# Binder design against a DUF982 domain-containing protein

Target, a DUF982 domain-containing protein: MLQSVFEKPVKVVLGRQAGITSVVGPEQATQCLTSGFWPDKSGVAFENAMSACLKSLSGACAPEMAREAFISAARRAHVLVEDEIAH

Starting minibinder: QQQQQNLSPAERERRRRLFKLIMNNYEQIVKRNGADEKIRRLFKFLLSRLFGFSDEEADAALDKAAERVRQ

Predicted complex (target, then binder):
Amino acid sequence: MLQSVFEKPVKVVLGRQAGITSVVGPEQATQCLTSGFWPDKSGVAFENAMSACLKSLSGACAPEMAREAFISAARRAHVLVEDEIAH
Amino acid sequence: QQQQQNLSPAERERRRRLFKLIMNNYEQIVKRNGADEKIRRLFKFLLSRLFGFSDEEADAALDKAAERVRQ
Repeated sequence: MLQSVFEKPVKVVLGRQAGITSVVGPEQATQCLTSGFWPDKSGVAFENAMSACLKSLSGACAPEMAREAFISAARRAHVLVEDEIAH
Repeated sequence: QQQQQNLSPAERERRRRLFKLIMNNYEQIVKRNGADEKIRRLFKFLLSRLFGFSDEEADAALDKAAERVRQ
């Protein structure tokens, strides 16, 4: 479970709580993607993020690829905190 | 008991695709890394959240996938 981590956390805001969640790896990313606060669990970006993150858990996908897919899904879902991307 | 009539063909295919993706990845994890209780808990969580599986349904699905790896 801990053998795959992102090189840099991805920050997201899930729900109306003010808190930012720092997502440090593909396991946590799949939990976020499936949480009740994730806005829309459909579409290509969502499925790509689930696929890449799950594959990263077995070593079949590089953590960096899973991170990029998760960012894409978070951006399209309007939950991504962009300061980690834009700086 | 008629939730089937509320799903379009496209939605049923999306759910089937997602289910296969999850189960294939569980098999790969078991094959490459062996069974792990933390991984099992994660996949039970995913099955419950995405498909409404009970604990029993999730356990049965994951046990069947693990048996396929052992063959």

All structures and binding outcomes here are computed, not measured.

## 1. Design L21M

Q: Binder Leu21, in helix 1, rests against target Ser51 and Leu54. How is L21M expected to bind relative to the starting design?

A: Likely better, so it becomes the incumbent, the design on which further substitutions are made. Met21 keeps target Ser51 and touches Met50 in place of Leu54. Its flexible, unbranched side chain may fit this target helix better while staying nonpolar.

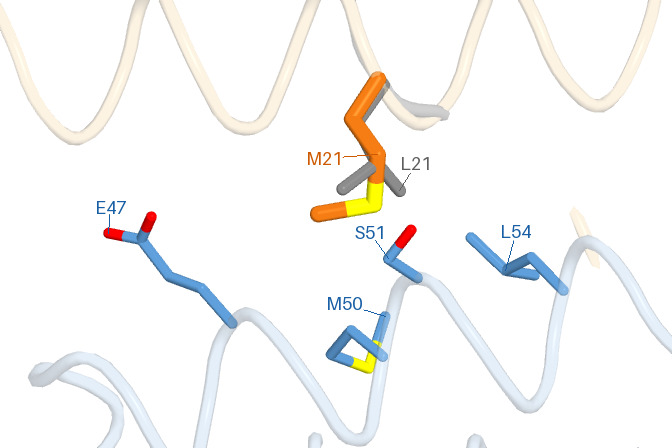
L21M, with the old side chain in gray, the new in orange, and target Glu47, Met50, Ser51 and Leu54 in blue. Throughout, dashed lines are the polar contacts of just the one model drawn; only those that persist from model to model count as bonds in the text.

## 2. Design L42F

Q: Binder Leu42, in helix 2, touches target Glu27 and Gln31. What happens to affinity with L42F?

A: Predicted affinity falls, and Leu42 stays. Phe42 additionally reaches target Thr30 and Leu57, but binder Phe45 loses target Gln31. The ring may be too bulky to fit without disturbing its neighbours.

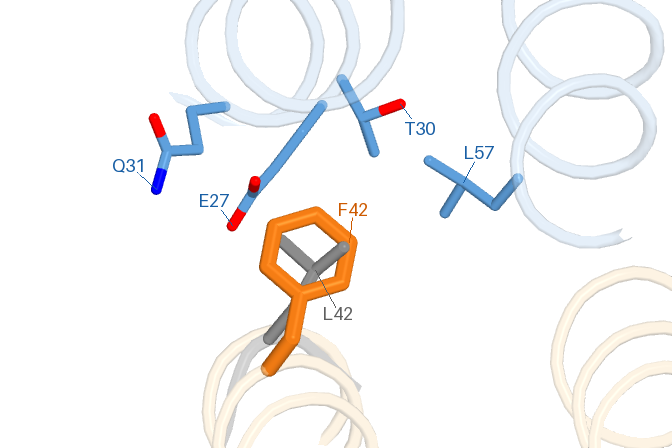
L42F beside target Glu27, Thr30, Gln31 and Leu57.

## 3. Design R32Q

Q: Binder Arg32, in helix 1, lies against target Ser58 and hydrogen-bonds to its backbone. Is R32Q positive, negative or null for affinity?

A: Null, by prediction, so the incumbent stands. Gln32 only grazes Ser58, and binder Leu18 loses target Phe46. The arginine's hydrogen bond seems to contribute little.

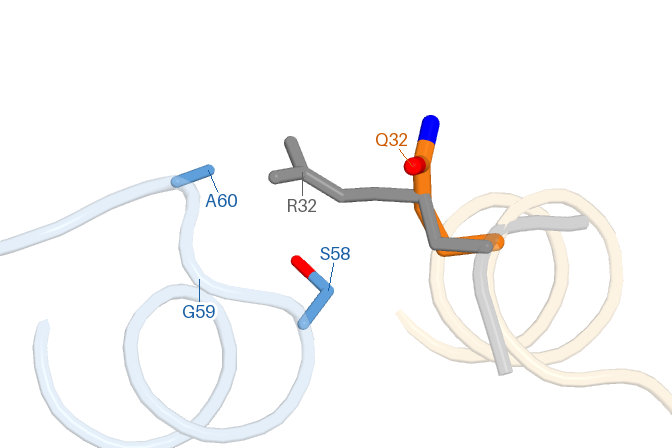
R32Q near target Ser58, Gly59 and Ala60.

## 4. Design L42N+L46F

Q: In binder helix 2, Leu42 meets target Glu27 and Gln31, and Leu46 meets target Thr30 and Thr34. What is the expected outcome of L42N+L46F?

A: Binding is predicted to be greatly impaired, and the pair is dropped. No reliable bound arrangement emerges. A polar asparagine may give up nonpolar packing and a phenylalanine may crowd the target helix, but their effects cannot be separated.

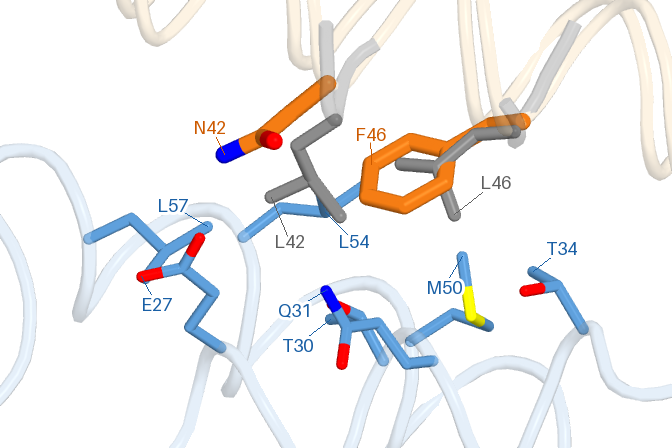
L42N+L46F among target Glu27, Thr30, Gln31 and Thr34.

## 5. Design R17N

Q: Binder Arg17, in helix 1, forms a salt bridge with target Glu47. How does affinity respond to R17N?

A: Computed affinity falls, and Arg17 stays. Asn17 makes no lasting contact, while binder Arg14 and Leu18 lose target Ser42 and Phe46, respectively. A short, neutral amide probably cannot replace arginine's pairing with the carboxylate.

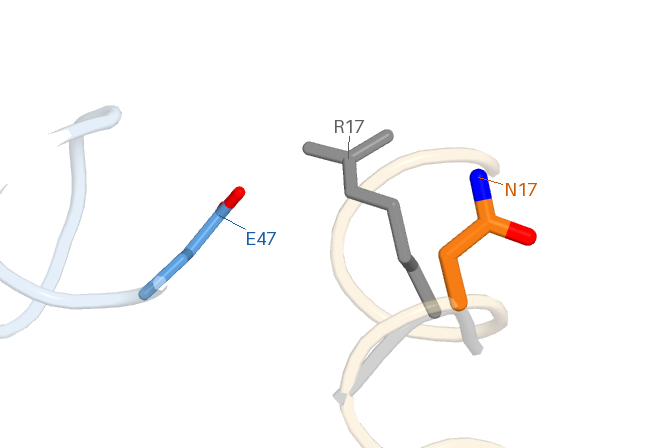
R17N with target Glu47.

## 6. Design M21H

Q: Binder Met21 sits against target Met50 and Ser51. How does M21H rate for affinity?

A: Strongly negative, by prediction, so Met21 remains. The binder can no longer be placed on the target with confidence. A rigid, polar imidazole plausibly suits this site much less than a pliable nonpolar chain does.

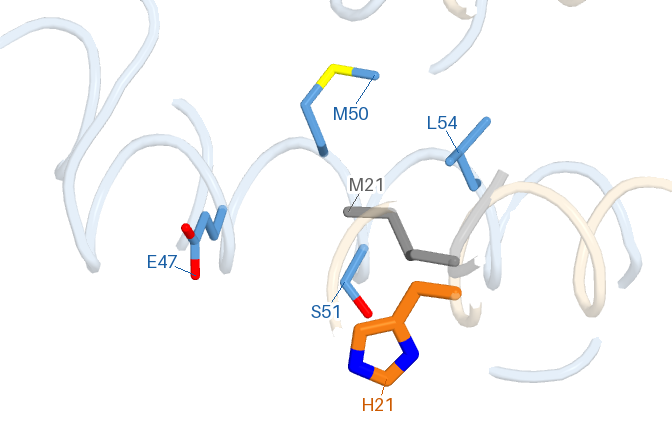
M21H beside target Glu47, Met50, Ser51 and Leu54.

## 7. Design R17K

Q: Binder Arg17 pairs with target Glu47, and R17K preserves its positive charge. How should binding compare with the incumbent's?

A: It is predicted to be impaired, and the incumbent stands. Lys17 holds no steady contact, and binder Arg14 loses target Ser42. Charge alone appears insufficient: the bridge may need arginine's longer reach and its forked guanidinium group.

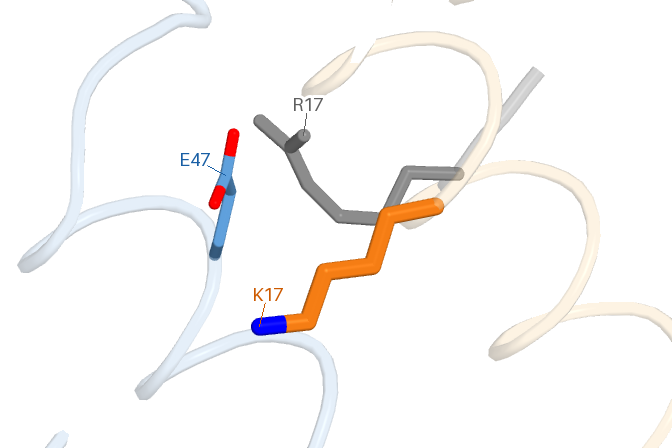
R17K with target Glu47.

## 8. Design M21R+L42V

Q: Binder Met21 touches target Met50 and Ser51, while binder Leu42 touches target Glu27 and Gln31. What does M21R+L42V do to affinity?

A: Modelled affinity falls sharply, and neither substitution is kept. There is no dependable complex to inspect. Arginine brings charge into a packing site and valine shortens a contacting side chain, so either or both could be responsible.

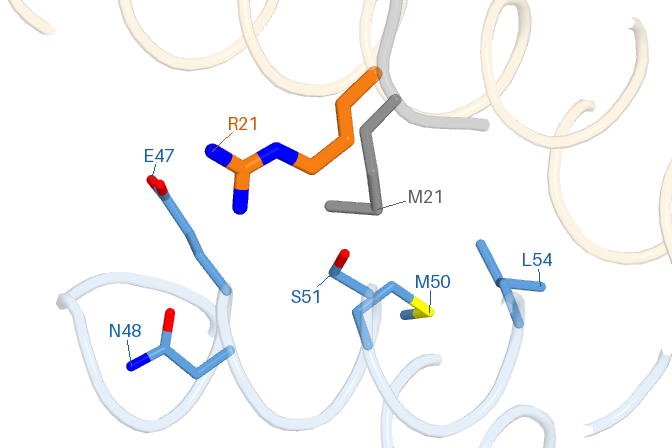
M21R near target Glu47, Asn48, Met50, Ser51 and Leu54.

## 9. Design L18W+L50P

Q: Binder Leu18, in helix 1, contacts target Phe46, and binder Leu50, in helix 2, contacts target Thr34. Is L18W+L50P positive, negative or null?

A: The prediction is strongly negative, and the pair is discarded. Trp18 spreads over target Thr34, Phe46 and Met50, while Pro50 has no stable contact. Proline lacks the backbone NH that helices use for hydrogen bonding and may distort helix 2, though tryptophan's bulk could also hurt.

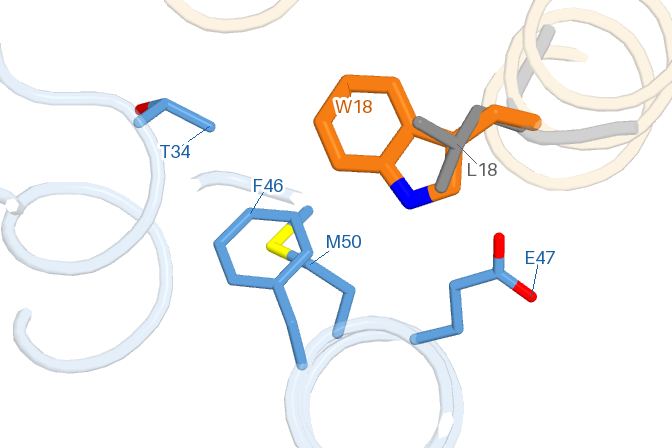
L18W beside target Thr34, Phe46, Glu47 and Met50.

## 10. Design M21Y

Q: Binder Met21 lies on target Met50 and Ser51. What binding outcome is expected from M21Y?

A: A large predicted loss, leaving the incumbent unchanged. As with histidine, no trustworthy binding pose is found. Together, the two results suggest that this site accommodates flexible aliphatic chains far better than flat, rigid rings.

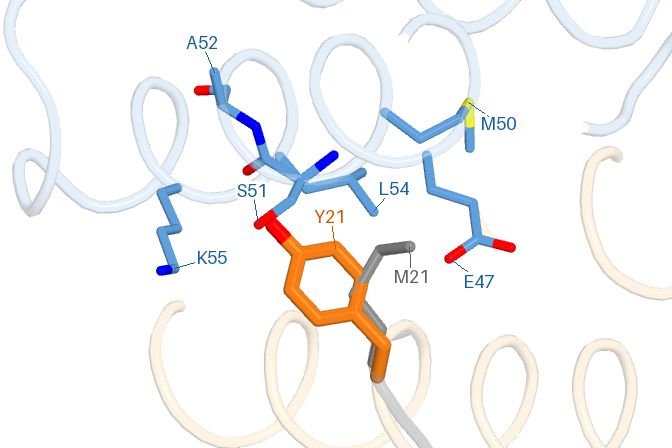
M21Y laid onto the incumbent's pose, near target Glu47, Met50, Ser51, Leu54 and Lys55.

## 11. Design R17N+I29L

Q: In binder helix 1, Arg17 bridges to target Glu47, and Ile29 leans on target Leu57 and Ser58. What happens to affinity with R17N+I29L?

A: Predicted affinity drops steeply, and both are set aside. Asn17 again loses the bridge, while Leu29 keeps both target partners. The loss exceeds that of R17N alone, suggesting an added cost from I29L that its contacts do not explain.

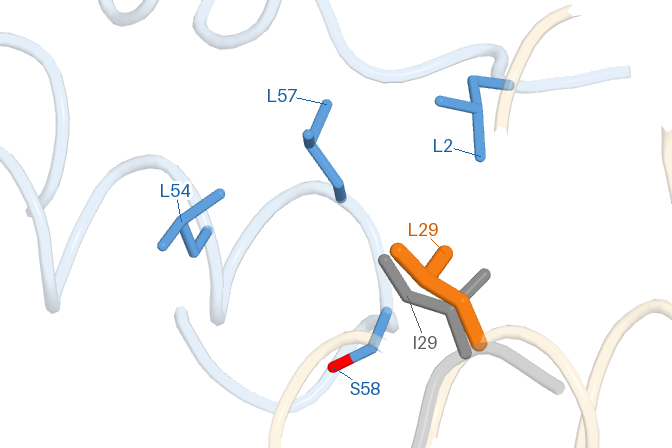
I29L near target Leu2, Leu54, Leu57 and Ser58.

## 12. Design L42F+L50Q

Q: Binder Leu42 meets target Glu27 and Gln31, and binder Leu50 meets target Thr34. How does L42F+L50Q rate?

A: Strongly negative in the computation, so the incumbent holds. Phe42 again adds target Thr30 and Leu57. Gln50 touches target Thr34 and Lys41 and hydrogen-bonds to the Thr34 backbone. Since L42F alone costs less, glutamine probably adds a penalty, perhaps because one hydrogen bond does not repay stripping water from its amide.

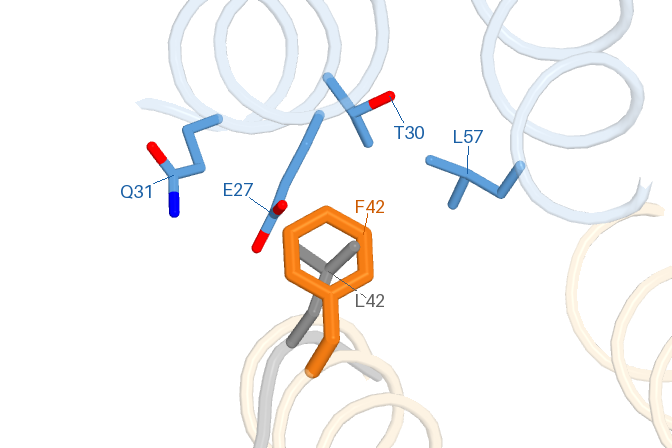
L42F with target Glu27, Thr30, Gln31 and Leu57.

## 13. Design D36E+F43L

Q: Binder Asp36, in a loop, touches target Met1, and binder Phe43, in helix 2, presses on target Leu54. How is D36E+F43L expected to fare?

A: Binding is predicted to be much weaker, and the pair is dropped. Glu36 makes no persistent contact, and Leu43 only brushes Leu54. Losing the ring's nonpolar surface is a plausible cause, but the loop substitution may share the blame.

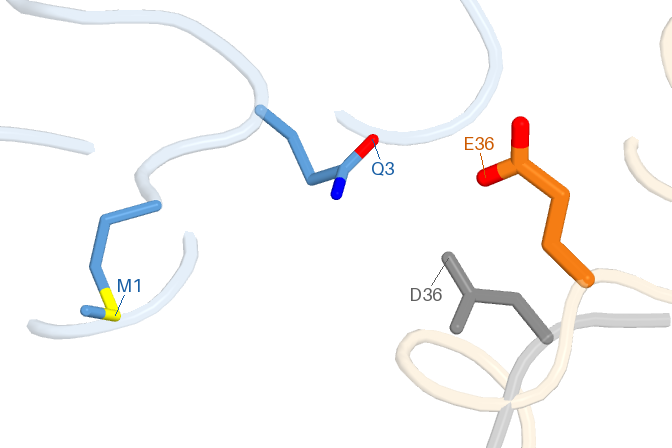
D36E beside target Met1 and Gln3.

## 14. Design A60Q

Q: Binder Ala60, in helix 3, has no regular contact with the target. What does A60Q do to affinity?

A: Computed affinity holds steady, and the incumbent keeps Ala60. Gln60 finds no target partner either, presumably because the position lies away from the interface.

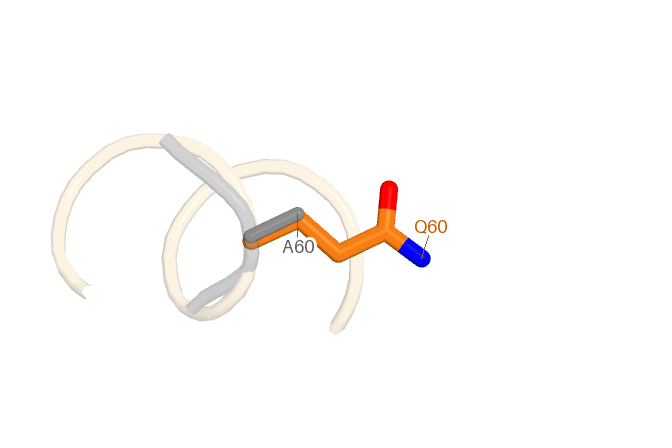
A60Q, with no target residue close enough to draw.

## 15. Design I22A+I29L

Q: In binder helix 1, Ile22 lightly touches target Leu54, and Ile29 rests on target Leu57 and Ser58. Is I22A+I29L positive, negative or null?

A: Strongly negative, by prediction, and neither is retained. Both positions keep their contacts, yet the binder shifts: its Arg14 and Arg15 take over target Glu47 from Arg17, and its Leu18 leaves target Phe46. Ile22 may help brace the binder's helices, although I29L also appears in design 11 and could contribute.

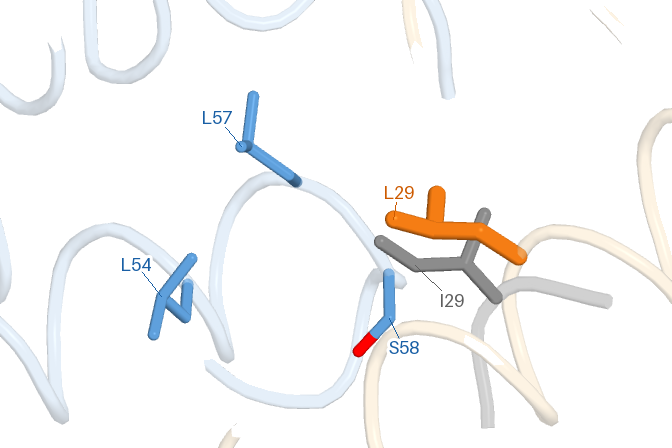
I29L beside target Leu54, Leu57 and Ser58.

## 16. Design L42V

Q: Binder Leu42 lies against target Glu27 and Gln31. How should L42V alone compare with the incumbent?

A: Modelled binding is greatly impaired, so Leu42 stays. Val42 retains only Glu27. Despite some new contacts elsewhere, binder Ile29 loses target Leu57 and binder Leu46 loses target Thr30. Valine seems too short and phenylalanine too large, which suggests a site that fits leucine closely.

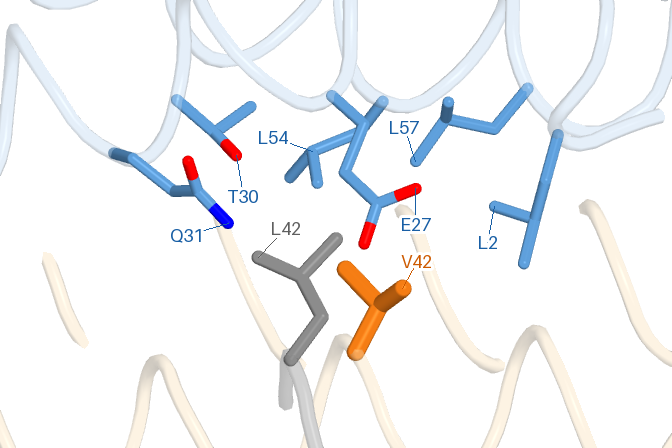
L42V among target Glu27, Thr30, Gln31, Leu54 and Leu57.

## 17. Design L46T

Q: Binder Leu46 covers target Thr30 and Thr34. How does affinity respond to L46T?

A: Predicted affinity falls a long way, and Leu46 remains. Thr46 reaches only Thr34, and binder Leu18 loses target Phe46. Smaller, more polar and less suited to a helix, threonine probably leaves this part of the interface underfilled.

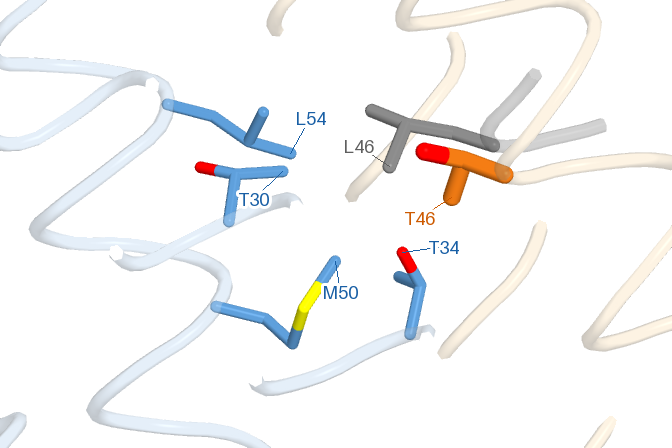
L46T near target Thr30, Thr34, Met50 and Leu54.

## 18. Design I29R+K38R

Q: Binder Ile29 touches target Leu57 and Ser58, while binder Lys38, in helix 2, has no steady target partner in the incumbent. How does I29R+K38R rate?

A: Positive, by prediction, and it becomes the incumbent. Arg29 stays against target Ser58 and hydrogen-bonds to the Leu57 backbone, while Arg38 forms a salt bridge with target Glu27. Binder Met21 gains target Glu47 and Leu54, and binder Phe43 gains target Leu57. Arginine plausibly suits both a carboxylate and the exposed carbonyls at a helix end, but neither substitution can be credited alone.

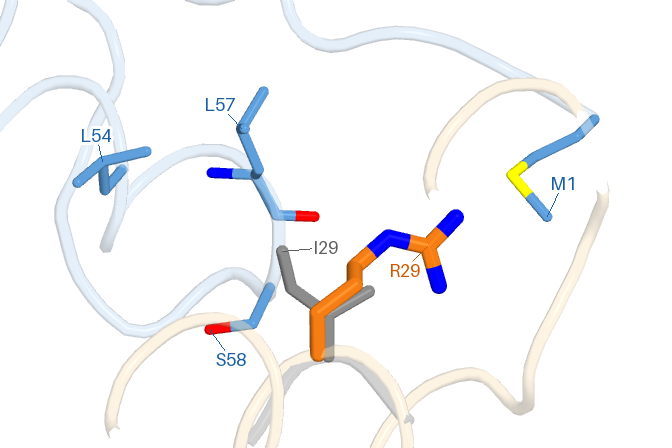
I29R beside target Met1, Leu54, Leu57 and Ser58.

## The final design

The best design is L21M+I29R+K38R. It is predicted to bind far better than the start, and its interface is modelled with confidence.

Final sequence: QQQQQNLSPAERERRRRLFKMIMNNYEQRVKRNGADERIRRLFKFLLSRLFGFSDEEADAALDKAAERVRQ

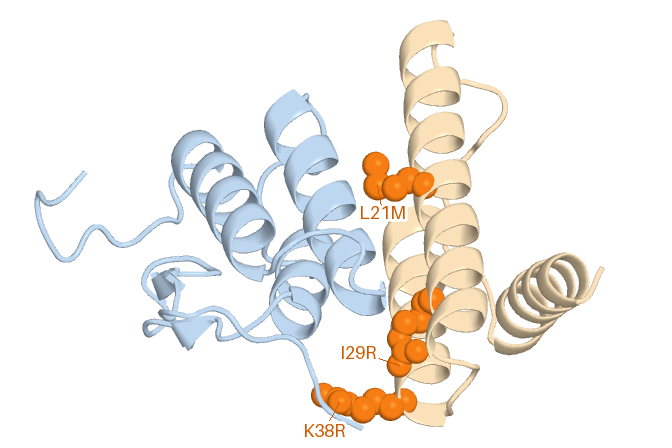
The whole final complex, with the target pale blue, the binder pale orange and the L21M+I29R+K38R side chains as orange spheres.

## What this target wants from a binder

The predictions favor a closely fitted nonpolar centre on binder helices 1 and 2. Position 21 does best with flexible methionine, facing target Met50, Ser51 and Leu54. Positions 42 and 46 favor leucine against the target helix bearing Glu27, Thr30, Gln31 and Thr34. Binder Leu18, Ile22, Phe43 and Leu50 also seem worth keeping, although that evidence comes only from paired substitutions.

Around this centre, the predictions favor arginine. Binder Arg17 pairs with target Glu47, and neither lysine nor asparagine replaces it. Binder Arg29 and Arg38, supported only as a pair, reach the target's Leu57 backbone and Glu27. Binder positions 32 and 60 accept glutamine with little computed effect.

The predictions argue against histidine or tyrosine at binder position 21, a larger or smaller residue at 42, threonine at 46 and, less directly, proline or glutamine at 50. Extra contacts are no guarantee of a gain, since a side chain can touch more of the target and still lower predicted affinity.